# Designing a nanobody against 2-C-methyl-D-erythritol 2,4-cyclodiphosphate synthase

The target is bacterial 2-C-methyl-D-erythritol 2,4-cyclodiphosphate synthase, an enzyme of the non-mevalonate route to isoprenoid precursors. The site of interest combines helical surface with neighbouring loops, and it offers both charged and hydrophobic side chains.

Target sequence: MNIRIGNGYDIHRLAQERKLILGGVEISHSLGLLGHSDADVLTHAIMDAMLGALSLGDIGHYFPPSDDKWAGADSLMLLDRVNNLIQEQGWKVGNIDSVVVAERPKLKPHIQKMREKLAAVLQIEPNQVGVKATTNEKLGPVGEEKGICAYAVVLLVVSG

The binder is a 124-residue nanobody (VHH), numbered sequentially along the chain rather than by an antibody scheme.

Starting nanobody: QVQLVESGGGSVQAGGSLRLSCAASGSTLDRYQMAWFRQAPGKGREGVAVIIANGYYADAVKGRFTISQDNAKNTLYLQMNSLKPEDTAMYYCAAKDIKKRWSDFLDPADYDYWGQGTQVTVSS

Modelled complex:
Amino acid sequence: MNIRIGNGYDIHRLAQERKLILGGVEISHSLGLLGHSDADVLTHAIMDAMLGALSLGDIGHYFPPSDDKWAGADSLMLLDRVNNLIQEQGWKVGNIDSVVVAERPKLKPHIQKMREKLAAVLQIEPNQVGVKATTNEKLGPVGEEKGICAYAVVLLVVSG
Amino acid sequence: QVQLVESGGGSVQAGGSLRLSCAASGSTLDRYQMAWFRQAPGKGREGVAVIIANGYYADAVKGRFTISQDNAKNTLYLQMNSLKPEDTAMYYCAAKDIKKRWSDFLDPADYDYWGQGTQVTVSS
């Protein structure tokens, strides 16, 4: 089979005195995301989808939260390393679709830059990286603005 | 703290090749995003290449220069082929802690650690 599919999900708590990073883009907001790296929930979901497509586990296997080496790390650097890993396995990203679920801030003005940064790291074109944003309709922890989550689906293709 | 020492510079005729090396000590390269910058006389430092996406390059050097990294030797390389007089510059190895935010892959303001440079001179 010359294609594989993976999916990923991640959620992070919103907290004071944290920067909000999504898809490698810093977004101005009163709160940011709490986590071991820069807590870029969208990039993390994409990495989990890539690893999942090859049954290689999740980002916690490769970048354990208990390892101080990764504390505060830029998630685009982690994404580059995951992309190198799948390329070493003989695969490359075909395309991505994703959803970021957040009540605030409005994400639409930032989506194109997220697509561009993610595509540059993955060595694909921005039109191969879908990023969509929606609210959770004020339901649950995300709807109550306690966190932001992301879903990603990745298609991998065999390297030619 | 990482210390960076460049070598391999020199004078070469246009069309020639050089290979620059950047030896790191005091830390390992896998803790950093590594890049090459250059500075021509009277100009600011400009990005040349960075180790991301198997090599991300400034337009002026695409297809002619190749960045690579050997973690076992703790050394960064820049292979420069088809050199032109406009490539004449002081070439610097630079490192950014992987914990620092990016604003641009080739923005010198994002890099914290620098070597002293190695001169490359390309004559007509």
């Amino acid at each position: 089979m010359n294609i594989r599919i993976g999916n990923g999900y991640d959620i992070h708590r919103l907290a004071q005195e944290r920067k909000l990073i999504l898809g490698g883009v810093e977004i101005s907001h009163s709160l940011g995301l709490l986590g071991h790296s820069d807590a870029d929930v969208l990039t993390h979901a994409i990495m989990d989808a890539m690893l999942g497509a090859l049954s290689l586990g999740d980002i916690g296997h490769y970048f354990p939260p208990s390892d101080d080496k990764w504390a505060g790390a830029d998630s685009l650097m982690l994404l580059d390393r995951v992309n190198n890993l799948i390329q070493e396995q003989g695969w490359k990203v075909g395309n991505i679709d994703s959803v970021v679920v957040a009540e605030r801030p409005k994400l639409k003005p930032h989506i194109q830059k997220m697509r561009e940064k993610l595509a540059a790291v993955l060595q694909i074109e921005p039109n191969q990286v879908g990023v969509k944003a929606t609210t959770n309709e004020k339901l649950g922890p995300v709807g109550e603005e306690k966190g932001i989550c992301a879903y990603a689906v990745v298609l991998l293709v065999v390297s030619g | 703290q990482v210390q960076l020492v460049e070598s391999g510079g020199g004078s070469v005729q246009a069309g020639g090749s050089l290979r620059l090396s950047c030896a790191a000590s005091g830390s390992t390269l896998d803790r950093y995003q590594m890049a090459w910058f250059r500075q021509a006389p009277g100009k600011g430092r400009e990005g040349v290449a960075v180790i991301i996406a198997n090599g991300y390059y400034a337009d002026a050097v695409k297809g002619r220069f190749t960045i690579s990294q050997d973690n076992a030797k703790n050394t960064l390389y820049l292979q420069m082929n088809s050199l032109k007089p406009e490539d004449t510059a002081m070439y610097y190895c630079a490192a950014k802690d992987i914990k620092k935010r990016w604003s641009d892959f080739l923005d010198p303001a994002d890099y914290d650690y620098w070597g002293q440079g190695t001169q490359v001179t390309v004559s007509s």

All structures here are computed, and every effect is a prediction of interface quality rather than a measurement. The starting nanobody has no reliable predicted placement on the target. Each variant is built on the working design, meaning the best sequence up to that point, and is compared with it.

## CDR3 and CDR2 at the target's loops and helices

Arg101→Tyr, in CDR3, ranks better than the starting sequence. Where the arginine design has no dependable pose, the tyrosine lies against target Ile21, Val25 and Glu26 and hydrogen bonds to the Glu26 backbone. An aromatic ring with a hydroxyl plausibly suits this loop, since it can cover nonpolar side chains while also pairing with exposed main chain. This variant becomes the working design.

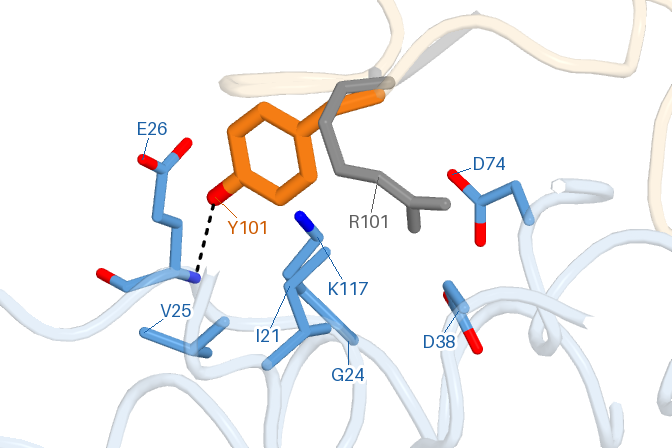
Arg101→Tyr near target Ile21, Val25 and Glu26, with the old side chain in gray, the new one in orange and target residues in blue. Throughout, dashed lines are the polar contacts of just the one model drawn; some don't hold up in repeat predictions, and the text doesn't count them.

Lys96→Arg, also in CDR3, ranks worse. The lysine has no consistent partner on the target, yet with arginine the model can no longer place the nanobody confidently. The charge is unchanged and no direct contact is at stake, so the contacts offer no explanation. Lys96 stays.

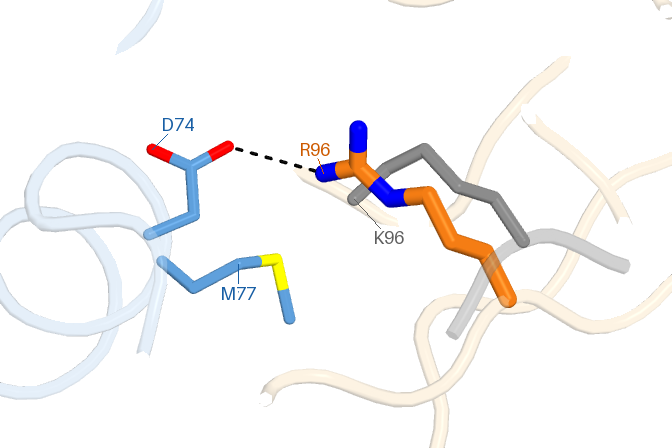
Lys96→Arg, shown with target Asp74 and Met77.

With Asn54→His in CDR2, the design ranks far worse. The asparagine only brushes target Asn84, Gln87 and Gln123, but the histidine variant loses its defined pose altogether. A larger ring may fit poorly among these polar amides, or it may alter the CDR2 turn. The working design keeps Asn54.

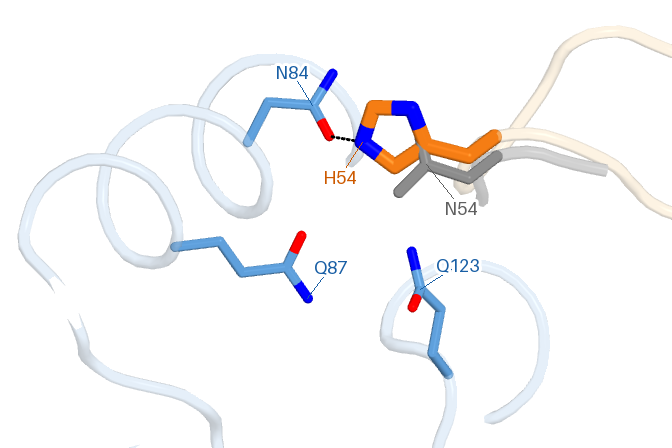
Asn54→His, shown with target Asn84, Gln87 and Gln123.

## CDR3 around target Asp74

Trp102→Asn ranks better. The tryptophan residue makes backbone hydrogen bonds to target Asp74 and Lys117 and rests against Met77, whereas asparagine retains only the bond to Lys117. The gain therefore comes with fewer contacts at this position. One possible reading is that the bulky indole constrains how the rest of CDR3 settles, and a smaller polar residue relieves that. Asn102 is carried forward.

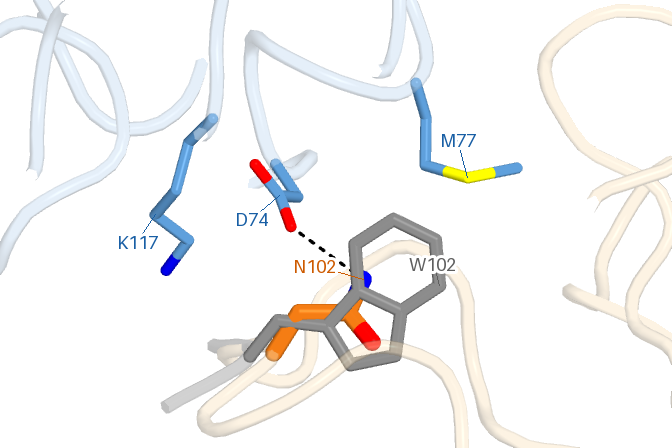
Trp102→Asn, shown with target Asp74, Met77 and Lys117.

Lys96→Arg, now made alongside Asn102, ranks better. The lysine again lacks a steady partner, but this time arginine forms a salt bridge with target Asp74, a natural pairing of guanidinium and carboxylate. Binder Lys99 also gains a hydrogen bond to the backbone of target Ala71, while binder Ala53 loses its backbone bond to target Gln123.

The two tests of Arg96 differ only at position 102, so the same replacement can hurt or help depending on another residue in the loop. Removing the tryptophan may leave room for arginine to reach Asp74. Arg96 joins the working design.

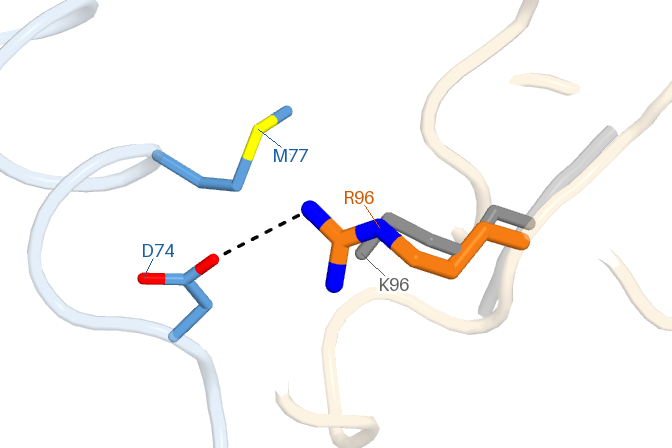
Lys96→Arg in the Asn102 background, shown with target Asp74 and Met77.

Lys100→Asn ranks worse. Both residues merely graze target Asp74, but the neighbouring binder Lys99 loses its hydrogen bond to the Ala71 backbone. The positive charge may be useful near an acidic residue even without a salt bridge, or asparagine may shift the loop. Lys100 is retained.

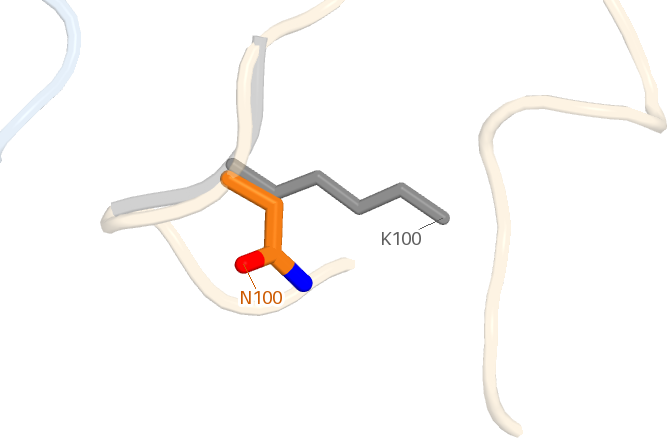
Close-up of Lys100→Asn, with no target residue near enough to be drawn.

The Tyr101→Lys variant also ranks worse. Lysine still reaches target Ile21, but it gives up the packing on Val25 and Glu26 and the bond to the Glu26 backbone. Although a glutamate is close by, tyrosine has now outranked both arginine and lysine here. That suggests this loop rewards a broad ring and a hydrogen bond more than an opposite charge, and Tyr101 stays.

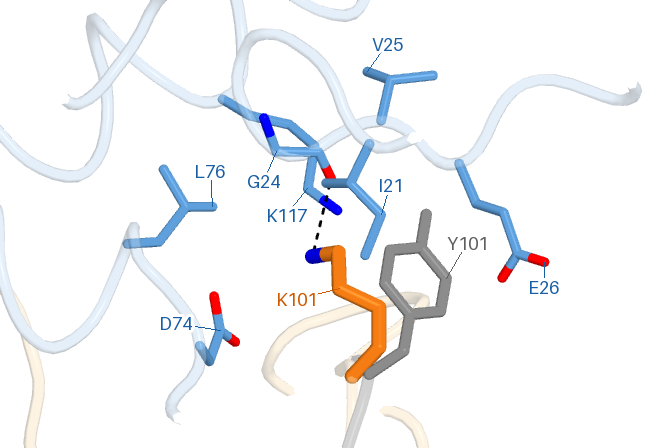
Tyr101→Lys, shown with target Ile21, Val25 and Glu26.

Ile98→Leu ranks far worse. Either isomer packs against target Met77 and shares a main-chain hydrogen bond with Asp74. Elsewhere, binder Lys99 loses its bond to the Ala71 backbone, while binder Asp30 gains a backbone bond to target Arg81 and Tyr101 gains a bond to the backbone of target Gly24.

These exchanges do not readily account for so large a drop. Isoleucine branches closer to the main chain than leucine, which may help hold CDR3 in shape. The working design keeps it.

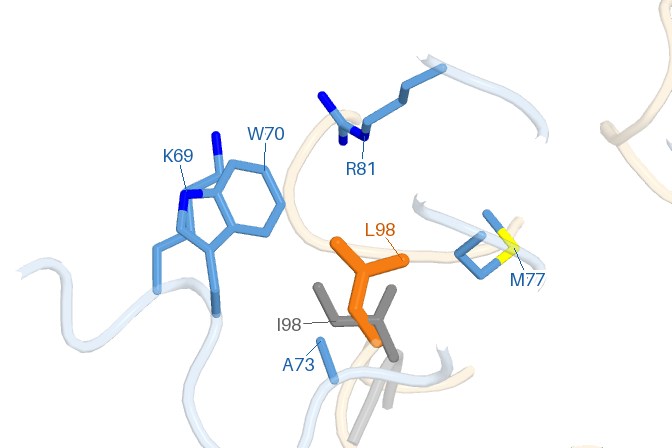
Ile98→Leu, shown with target Trp70, Ala73, Met77 and Arg81.

Arg96→Tyr ranks far worse, too. Tyrosine cannot reproduce the salt bridge to target Asp74, and the complex no longer has a trustworthy pose. With Asn102 in place, arginine beats both an aromatic residue and lysine, which points to a need for positive charge with the right reach and geometry. Arg96 remains.

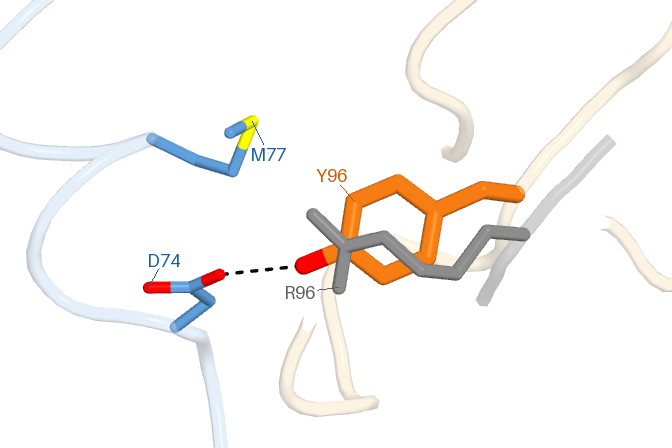
Arg96→Tyr, shown with target Asp74 and Met77.

## CDR1 and the stretch of CDR3 facing target Lys117

The paired replacement Arg31→Gln/Asn102→Gln ranks better. Position 31, in CDR1, has no persistent target contact before or after, and position 102 keeps its backbone hydrogen bond to target Lys117. The pair removes a positive charge and lengthens an amide side chain, but the contacts do not reveal why that helps. Neither replacement is tested alone, so neither can take the credit, and both enter the working design.

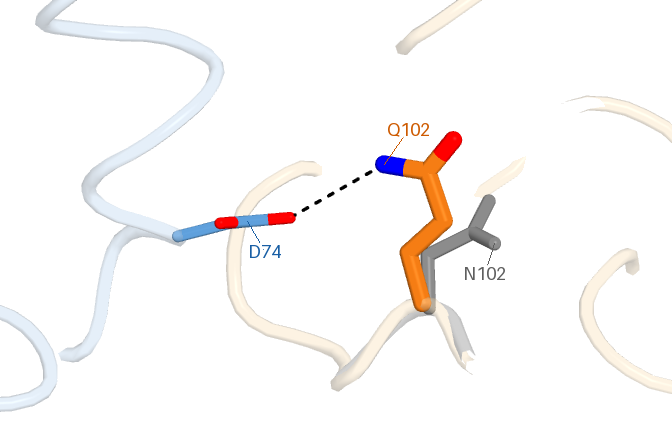
The Asn102→Gln replacement of the pair, shown with target Asp74.

Ser103→Leu ranks far worse. Serine and leucine alike make only glancing contact with target Lys113 and Lys117, so no lost interaction explains the result. A hydrophobic side chain may be poorly suited to a spot beside two charged, solvated groups. The serine is kept.

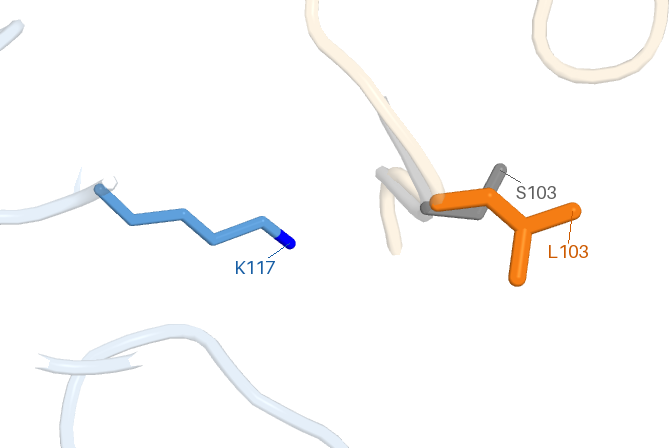
Ser103→Leu, shown with target Lys117.

For Phe105→Leu, the ranking is again far worse. Phenylalanine sits against target Leu76 and Val121, a nonpolar patch formed by two helices, and with leucine the predicted pose becomes uncertain. Hydrophobicity alone is apparently insufficient, and the size and flat face of the ring probably matter. Phe105 stays in the working design.

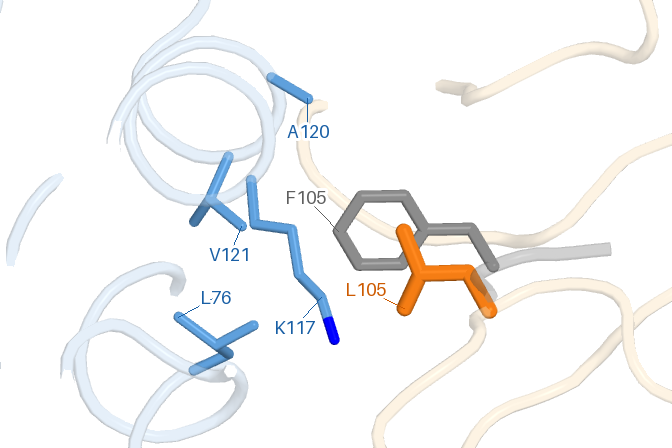
Phe105→Leu, shown with target Leu76, Lys117, Ala120 and Val121.

Ser103→His ranks about the same as the working design. In place of serine's marginal contacts with target Lys113 and Lys117, the histidine residue makes a backbone hydrogen bond to Lys117, without a net benefit. Since this larger residue is tolerated, bulk alone is unlikely to explain the leucine result, and polarity or shape is a more plausible factor. Ser103 is left in place.

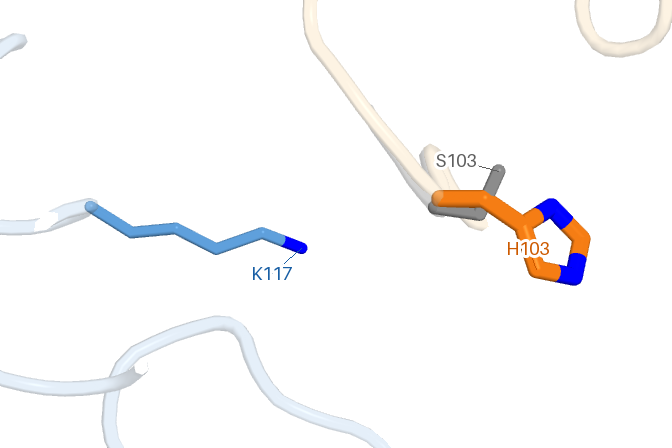
Ser103→His, shown with target Lys117.

## The residues surrounding target Met77

Ile51→Phe/Ile98→Leu ranks worse. In CDR2, Ile51 lightly touches target Met77, whereas phenylalanine has no regular contact, and the adjacent binder Ile52 now packs on Met77. In the current working design Ile98 also packs against target Trp70, and leucine loses that contact while keeping Met77 and the main-chain bond with Asp74. Binder Lys99 loses a bond to the backbone of target Asp68, and Tyr101 comes away from target Ile21.

Leu98 was unfavorable by itself in an earlier background, so it is a likely contributor, but the effect of Phe51 cannot be separated out. Neither replacement is kept.

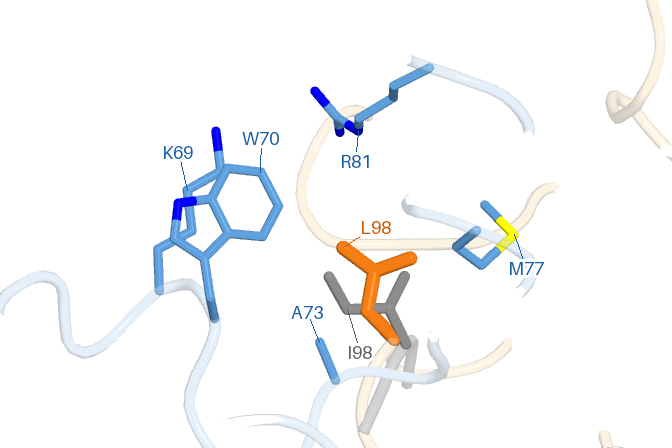
The Ile98→Leu replacement of the pair, shown with target Trp70, Ala73 and Met77.

Gln33→Asn, in CDR1, ranks worse. Both amides pack against target Met77, so there is no obvious lost contact. Glutamine's extra methylene may simply make for a closer fit against the methionine. Gln33 is retained.

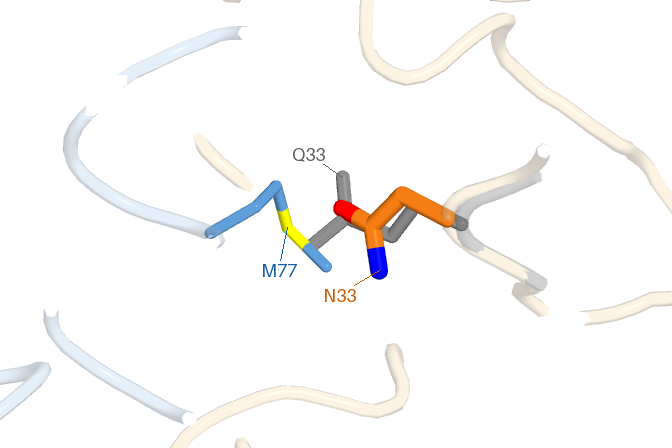
Gln33→Asn, shown with target Met77.

## What the target wants from a binder

The best design overall is the one produced by the Arg31→Gln/Asn102→Gln variant. Relative to the starting nanobody it carries Arg31→Gln/Lys96→Arg/Arg101→Tyr/Trp102→Gln. It ranks far better than the start and has a confidently predicted interface, though whether it really binds is unknown.

Final nanobody: QVQLVESGGGSVQAGGSLRLSCAASGSTLDQYQMAWFRQAPGKGREGVAVIIANGYYADAVKGRFTISQDNAKNTLYLQMNSLKPEDTAMYYCAARDIKKYQSDFLDPADYDYWGQGTQVTVSS

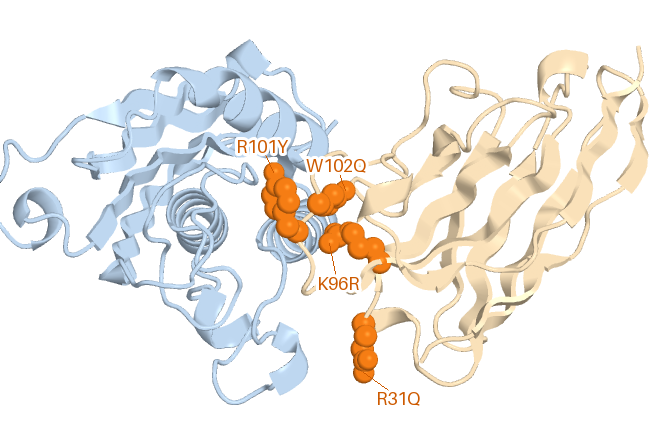
The whole final complex, with the target in pale blue, the binder in pale orange and the side chains that differ from the start as orange spheres.

CDR3 carries much of the modelled interface. The predictions favor tyrosine at 101 against target Ile21 and Glu26, phenylalanine at 105 on target Leu76 and Val121, and isoleucine at 98 against target Trp70 and Met77. They favor arginine at 96 for a salt bridge to target Asp74, in combination with an amide rather than tryptophan at 102. Between these anchors, binder Lys99 bonds to the backbone of target Asp68 and lies against Ala71 and Gly72, while lysine is preferred to asparagine at 100 and a polar residue suits 103.

The other loops extend the contact surface. In CDR1, Asp30 forms a salt bridge with target Lys69 and Gln33 rests on Met77. In CDR2, Ile52, Ala53 and Tyr56 together cover target Asp80, Ala120, Val121 and Gln123, and Asn54 hydrogen bonds to Gln87. Positions 30, 52, 53, 56 and 99 are never varied, so their preferences remain untested.

The predictions disfavor leucine at 98, 103 or 105, histidine at 54, tyrosine at 96, a basic residue at 101 and a shorter amide at 33. Across the site they favor closely matched side-chain shapes, so even a conservative replacement needs checking in the sequence that will carry it.